# Reading a nanobody interface on a Porphyromonas DUF4348 protein

The surface this nanobody covers combines strands bearing hydrophobic side chains, several aspartates, and loops with accessible backbone groups. It belongs to a DUF4348 domain-containing protein from Porphyromonas. All structures and binding effects here are computed, and none has been tested experimentally.

Target sequence: MRHFLFFGLFLSILFAACNKNNVEEFDLFMKQFNEDLSFQKSRVIFPLKYEGYDIETDSLMLQEIPEEEWEEVDLSWDPSYKTRETDAYDREIIERKDTTIVHFQGVNNGINLEAVFVCKEGKWFLLHLSDRSM

Starting nanobody: QVQLVESGGGLVQAGGSLRLSCAASGFTFNINPMHWYRQAPGKEREWVAAIRPGSGITHYADSVKGRFTISRDNAKNTVYLQMNSLKPEDTAVYYCNVLVKVKLFRYEDYWGQGTQVTVSA

Predicted complex (target, then binder):
Amino acid sequence: MRHFLFFGLFLSILFAACNKNNVEEFDLFMKQFNEDLSFQKSRVIFPLKYEGYDIETDSLMLQEIPEEEWEEVDLSWDPSYKTRETDAYDREIIERKDTTIVHFQGVNNGINLEAVFVCKEGKWFLLHLSDRSM
Amino acid sequence: QVQLVESGGGLVQAGGSLRLSCAASGFTFNINPMHWYRQAPGKEREWVAAIRPGSGITHYADSVKGRFTISRDNAKNTVYLQMNSLKPEDTAVYYCNVLVKVKLFRYEDYWGQGTQVTVSA
């Protein structure tokens, strides 16, 4: 009988790492990530990859932030951020199979920030931060 | 408190030159990029030029490239905009700007009061 194909489908569902059908909702994850700092730290992959300008060389460099050097981030955004008089920025979310990219682009300012999240076992984790703000 | 104070604006005839200055205080000037923006009456504020703090690499809007030069003096906490070959369409209030990092992944921008540049035909 062909019942092992049905059984294999159940096993595939149990072992599926991430896809849109068995992953936590990114918007709900992001809300908790921004509001609960203990939760935030638990969802960072250390050492965290960080791209930013080095103070001494003024060169864009890839660095690693170890857990003991972690400082909280605030990635919150709502539509009012796009139209405020100062510090205005827009947000773009780019969803891929097992990654989600959150990009903040300044509106009439030099803000250029990117956060890359990876999905592991149905949960989102921060993998990479990039700050190319001018 | 972050303070940016522009000066050097005025009335000039087309083809003329002006040099703007922006005196900065209240933040670590020598590690921050500095910018010039401008706003003509009834128009949105637009970016004009930027300069990196250490490398000194400069960037310009296409409309001013080749005519304007941004520079900085880290010892004086001052940024400059040399404006040559001025055109009536350069008429605007010119603003100095800095983005100051207040925590990881979060900035606040600060603006001067602006200085008026008027280019007559």

Numbering is sequential along each chain, without an antibody scheme. Of the binder's three recognition loops, CDR1 meets target Met134, CDR2 gathers around Asp58, and CDR3 stretches from Tyr50 and Leu129 to Ile111 and Asp87. Every mutant is made from, and compared with, the best design so far.

## G54V

Problem: What happens when a CDR2 glycine gains a branched side chain?

Solution: The calculation favors G54V, which is carried forward. Valine keeps glycine's backbone hydrogen bond to target Asp58 and also packs against that residue. The added contact probably explains the gain.

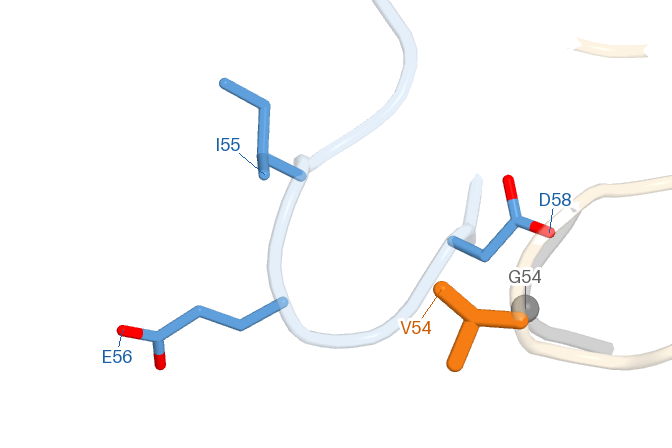
G54V beside target Ile55, Glu56 and Asp58, with the old side chain gray, the new one orange and target residues blue. Each close-up shows one of several predicted models, with close polar atoms joined by dashes; some don't hold up in repeat predictions, and the text doesn't count them.

## R52Y/S55Y

Problem: How do two tyrosines fare in CDR2?

Solution: The pair is disfavored. Binder Tyr52 still lies against target Tyr53 and Asp58 but cannot form arginine's salt bridge to Asp58. Binder Tyr55 reaches target Thr57 but loses serine's side-chain hydrogen bond to Asp58. Either loss could matter around this carboxylate.

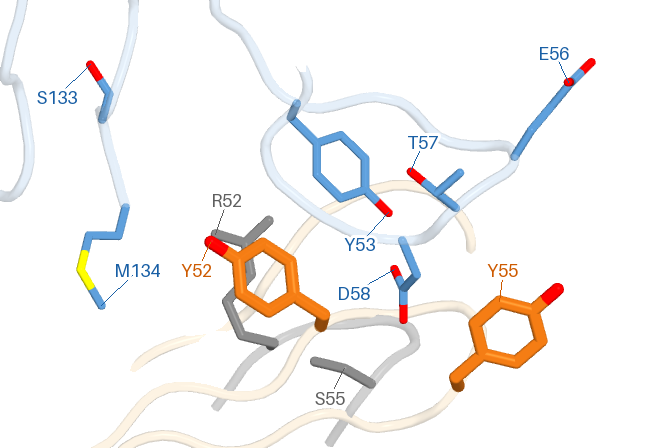
R52Y/S55Y with target Tyr53, Thr57 and Asp58.

## L99Q/L104H

Problem: What if two CDR3 leucines become polar?

Solution: The calculation strongly disfavors this mutant. Binder position 99 leaves target Gly110 and Ile111, while position 104 trades Tyr50, Val73 and Leu129 for Ile65 and Glu71. Lost hydrophobic packing is a likely cause, though the two mutations cannot be separated.

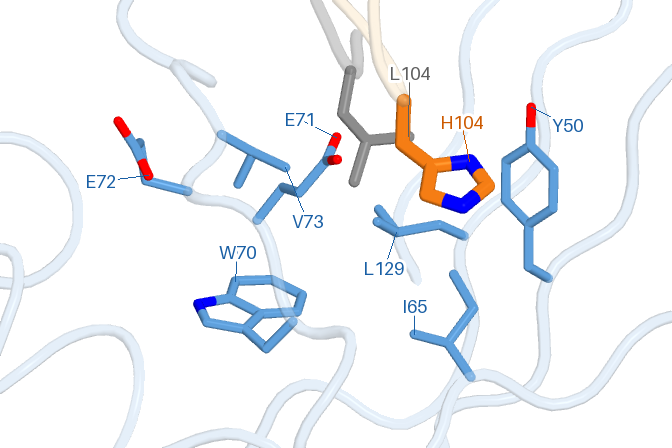
L104H among target Tyr50, Ile65, Glu71, Val73 and Leu129.

## V54N/K101F

Problem: What follows from asparagine in CDR2 and phenylalanine in CDR3?

Solution: The prediction is about the same, and neither is kept. Binder Asn54 preserves valine's contacts with target Asp58. Position 101 loses its hydrogen bond to target Tyr50 and salt bridge to Asp131, and binder Arg106 releases target Asp74. The contacts do not explain why these losses cost so little.

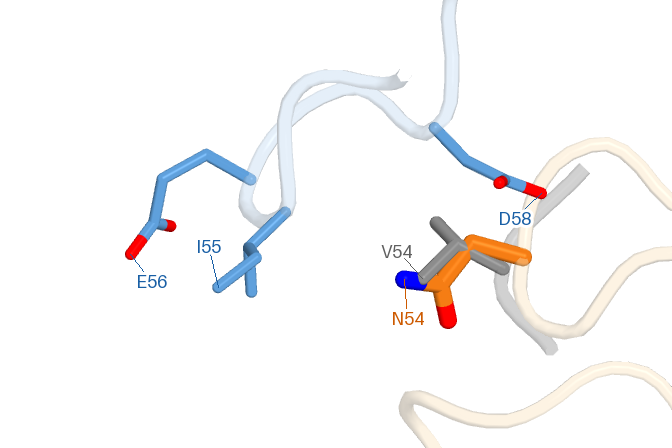
V54N near target Ile55, Glu56 and Asp58.

## Y107V

Problem: What does shrinking this CDR3 tyrosine do?

Solution: The calculation is indifferent, so tyrosine stays. Valine gives up target Asp131 but still touches Ile111 and Ser133. New backbone hydrogen bonds from binder Leu104 to target Tyr50 and Glu71 may compensate.

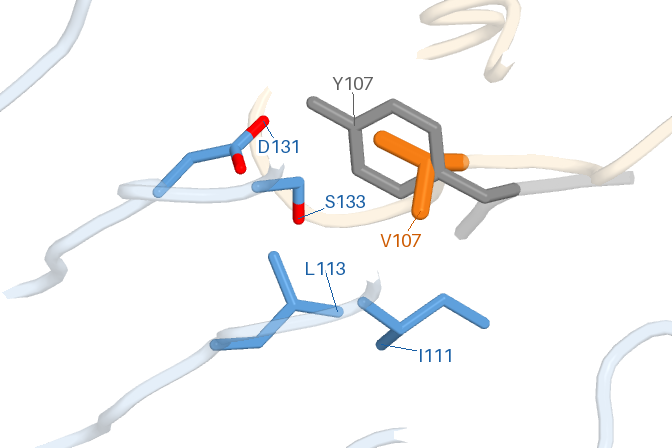
Y107V with target Ile111, Asp131 and Ser133.

## F105I

Problem: How does isoleucine compare with phenylalanine in CDR3?

Solution: F105I is disfavored. Isoleucine retains target Leu75, Leu113 and Leu129 and adds Val73, but loses Glu114 and Ser130. Binder Arg106 also loses its hydrogen bond to target Tyr89. Branching close to the backbone may fit less well here.

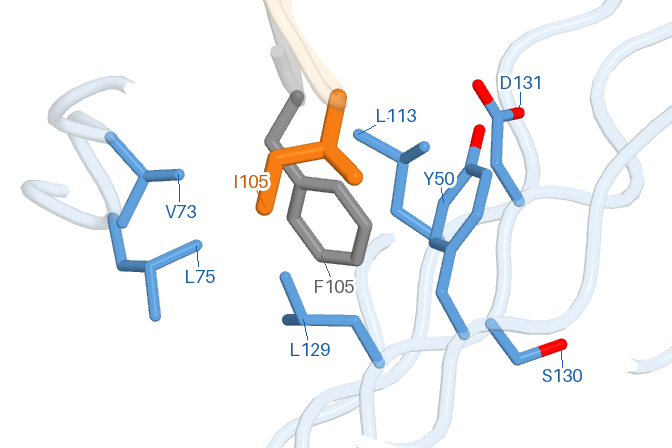
F105I among target Val73, Leu75, Leu113 and Leu129.

## L99F/F105L

Problem: What if these CDR3 residues exchange side chains?

Solution: The calculation disfavors the exchange. Binder Phe99 adds target Asn109 to leucine's contacts. Binder Leu105 keeps target Leu113 and Leu129 and gains Asp131, but leaves Leu75, Glu114 and Ser130. Binder Lys101 loses its salt bridge, so the cost may extend beyond the mutated positions.

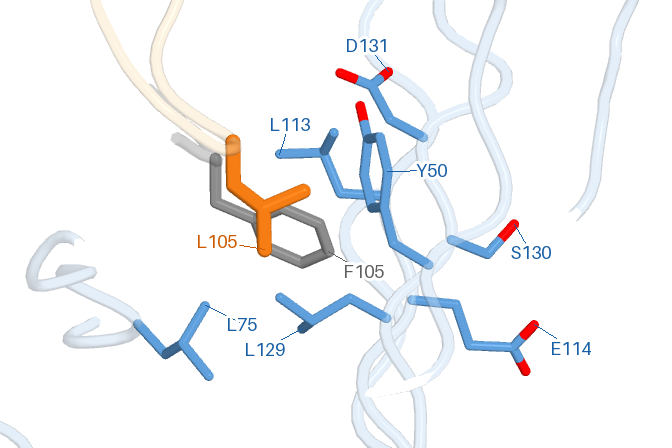
F105L near target Leu75, Leu113, Leu129 and Asp131.

## F105L/E108R

Problem: How does Leu105 fare alongside a charge reversal in CDR3?

Solution: This pair is favored and joins G54V in the best design so far. Binder Leu105 retains only target Leu113 and Leu129. Glu108 lay against target Asp87, whereas Arg108 hardly reaches it. Removing a negative charge near an aspartate may help, but neither mutation is tested alone.

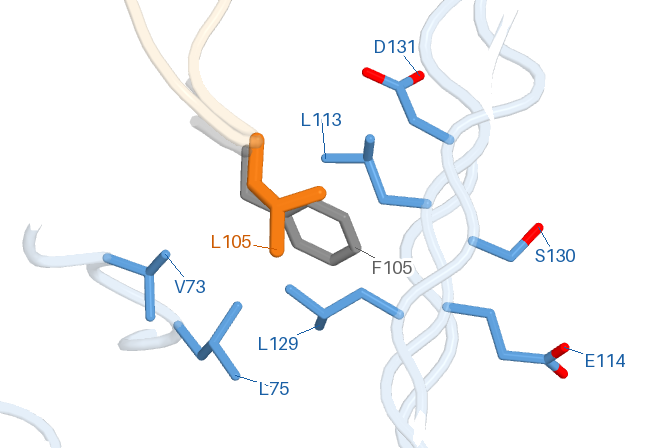
F105L beside target Leu113 and Leu129.

## Y107K

Problem: What does a positive charge do at CDR3 position 107?

Solution: The prediction is essentially unchanged, and tyrosine remains. Lysine leaves target Ile111 and forms a salt bridge with Asp131, while binder Lys101 loses its bonds to Asp131 and Tyr50. One lysine apparently just relieves the other.

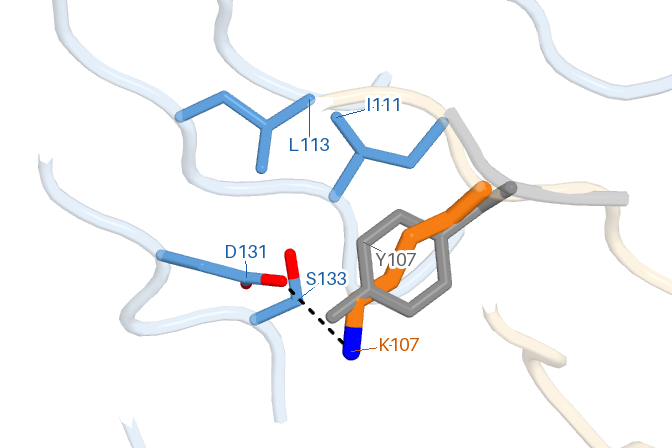
Y107K with target Ile111, Asp131 and Ser133.

## L99I

Problem: Does rearranging this CDR3 side chain's branch matter?

Solution: The calculation has no clear preference, so leucine stays. Isoleucine maintains packing with target Gly110 and Ile111 and adds Ser133 and Met134. Similar size and hydrophobicity seem sufficient, and the extra contacts bring no evident benefit.

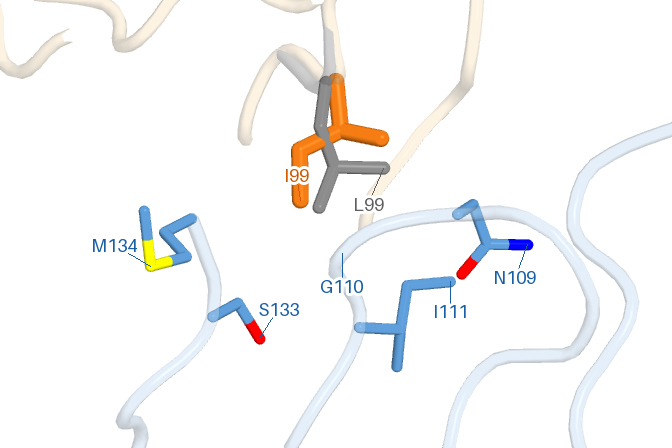
L99I among target Gly110, Ile111, Ser133 and Met134.

## P33E/S55G

Problem: What results from glutamate in CDR1 and glycine in CDR2?

Solution: This mutant is strongly disfavored. Binder Glu33 touches target Met134, as proline did. Position 55 loses every contact with target Asp58, and neighboring Val54 loses its backbone bond there. Glycine may loosen the loop, although the added charge could also contribute.

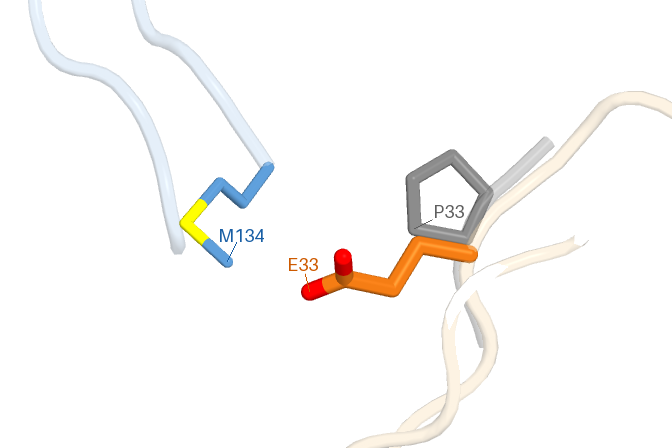
P33E beside target Met134.

## H35Y

Problem: How is a larger ring received in CDR1?

Solution: The calculation strongly disfavors H35Y. Like histidine, tyrosine packs against target Met134 and hydrogen bonds to its backbone. The contacts do not explain the penalty, though crowding is possible.

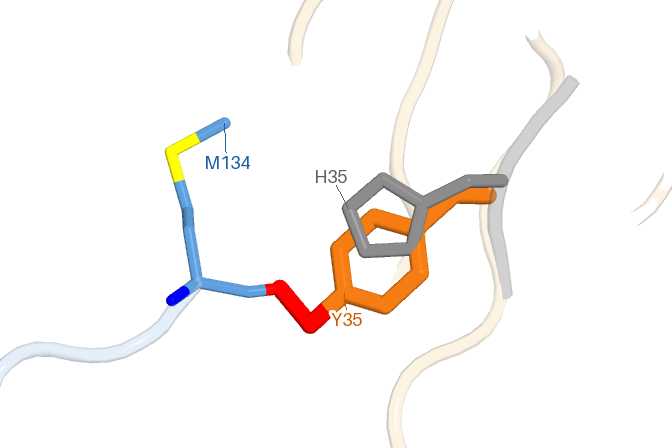
H35Y beside target Met134.

## K101N

Problem: What happens when this CDR3 lysine becomes short and neutral?

Solution: K101N is disfavored. Asparagine loses the bonds to target Tyr50 and Asp131, suggesting that lysine's reach and charge help. Their value seems to depend on context, since V54N/K101F loses the same bonds without a clear cost.

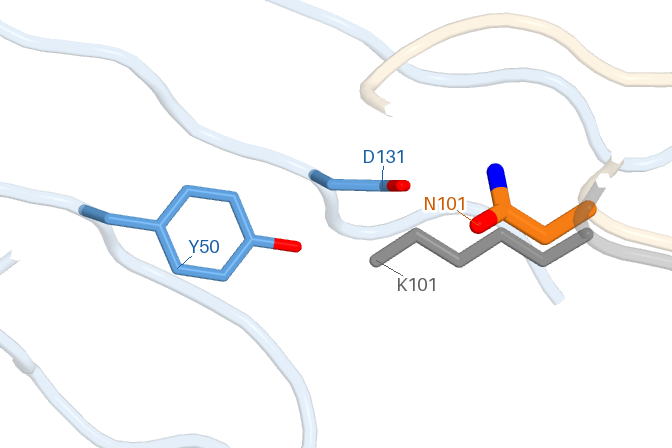
K101N with target Tyr50 and Asp131.

## L99R

Problem: What does arginine bring to CDR3 position 99?

Solution: It is strongly disfavored by the calculation. Arginine keeps target Ile111 but leaves Gly110. Binder Tyr107 loses target Ile111 and Ser133, and Lys101 loses its salt bridge. A long, charged side chain seems to unsettle this hydrophobic contact and its neighbors.

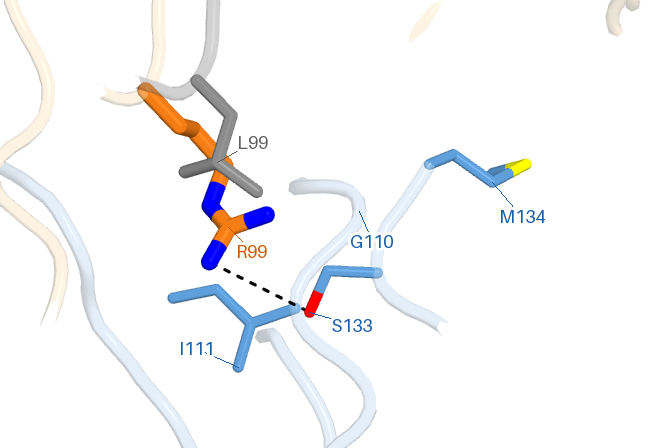
L99R near target Gly110 and Ile111.

## R52Y/D109Y

Problem: How do tyrosines fare at one CDR2 and one CDR3 position?

Solution: The calculation strongly disfavors them. Binder Tyr52 hydrogen bonds to target Tyr53 but lacks the Asp58 salt bridge. Binder Tyr109 trades aspartate's contact with target Thr86 and bond to the Asp87 backbone for bonds to the Gly110 and Met134 backbones. Binder Leu99 and Tyr107 lose some packing, perhaps displaced. Both R52Y mutants are disfavored, which implicates that mutation without isolating it.

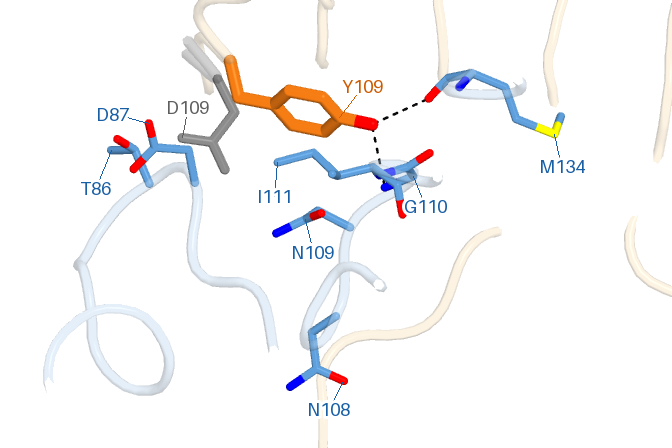
D109Y among target Thr86, Asp87, Gly110 and Met134.

## V54R

Problem: What does another arginine do in CDR2?

Solution: The calculation rates it about equally, and valine stays. Arginine preserves the packing and backbone bond with target Asp58 but forms no salt bridge. Contact may matter more than side-chain identity here.

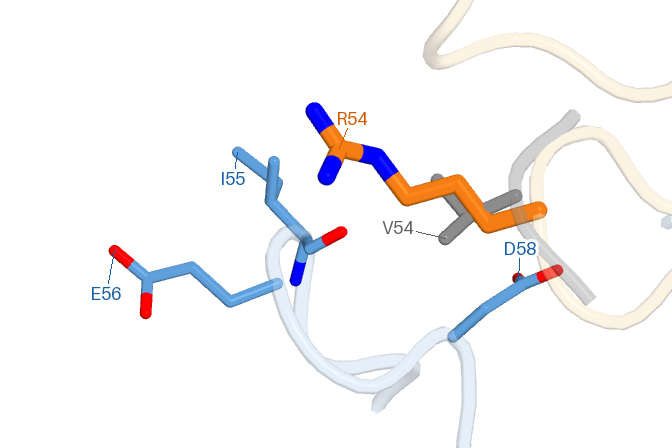
V54R near target Ile55, Glu56 and Asp58.

## S55T/R106L

Problem: What follows from threonine in CDR2 and leucine in CDR3?

Solution: The pair is favored and carried forward. Binder Thr55 keeps serine's packing and hydrogen bonds with target Asp58. Position 106 has no persistent target contact before or after. Binder Leu99 gains target Met134 and Leu105 gains Val73, so the loops may settle better, through either mutation or both.

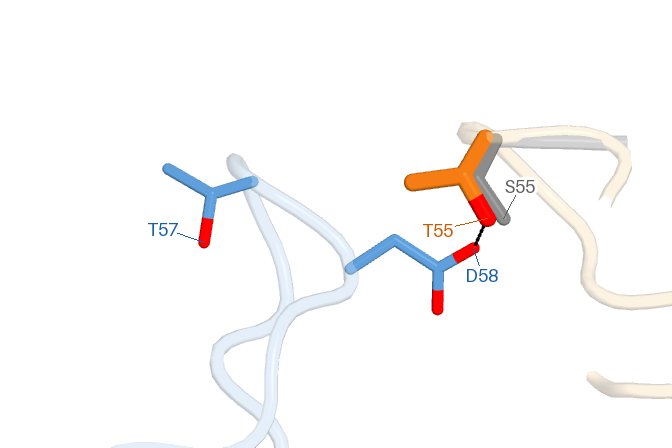
S55T with target Thr57 and Asp58.

## P33S/Y107S

Problem: What happens with serines in CDR1 and CDR3?

Solution: The calculation disfavors this mutant. Binder Ser33 still touches target Met134, but position 107 abandons target Ile111, Asp131 and Ser133 and only grazes Asp87. Serine may be too small to preserve the packing that valine or lysine partly retains, though losing proline could also matter.

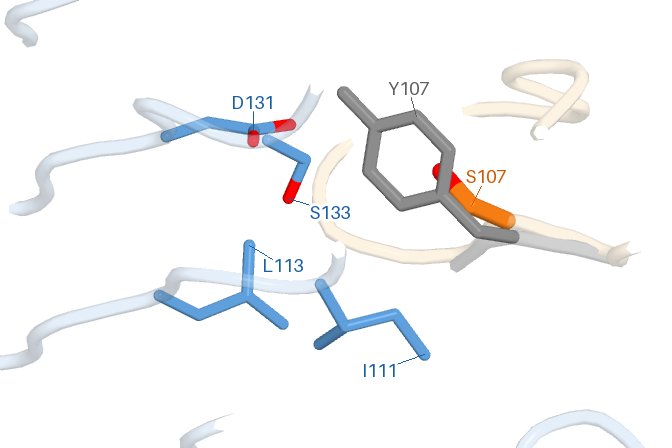
Y107S with target Ile111, Asp131 and Ser133.

## The resulting design

The best design overall carries G54V/S55T/F105L/R106L/E108R. The calculation strongly favors it over the start and predicts its interface with confidence.

Final nanobody: QVQLVESGGGLVQAGGSLRLSCAASGFTFNINPMHWYRQAPGKEREWVAAIRPVTGITHYADSVKGRFTISRDNAKNTVYLQMNSLKPEDTAVYYCNVLVKVKLLLYRDYWGQGTQVTVSA

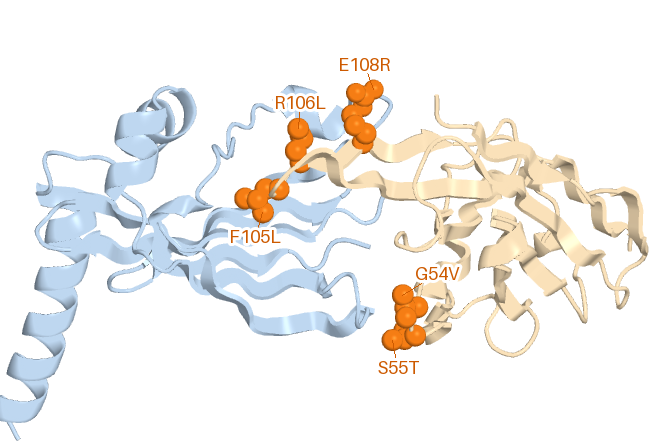
The final complex, with the target pale blue, the binder pale orange and side chains that differ from the start as orange spheres.

## What this target wants from a binder

Around target Asp58, the predictions favor binder Arg52 for the salt bridge, a small hydroxyl side chain at 55, and something larger than glycine at 54. At target Met134, they favor histidine over tyrosine at binder position 35, with Pro33 alongside.

In CDR3, they favor leucine or isoleucine at 99 against target Ile111, and leucines at 104 and 105 across Tyr50, Val73, Leu113 and Leu129. Binder Lys101 and Tyr107 serve target Asp131, although position 107 tolerates valine or lysine. Framework Tyr37, never varied, bonds to the backbone of target Asn108 and Asn109.

The predictions argue against polar or charged residues at 99, stripping away the bonds to Asp58, and assuming that more contacts mean a better design. Preferences at 33, 52, 55, 104, 106, 108 and 109, and for leucine at 105, rest on paired mutations and remain less certain.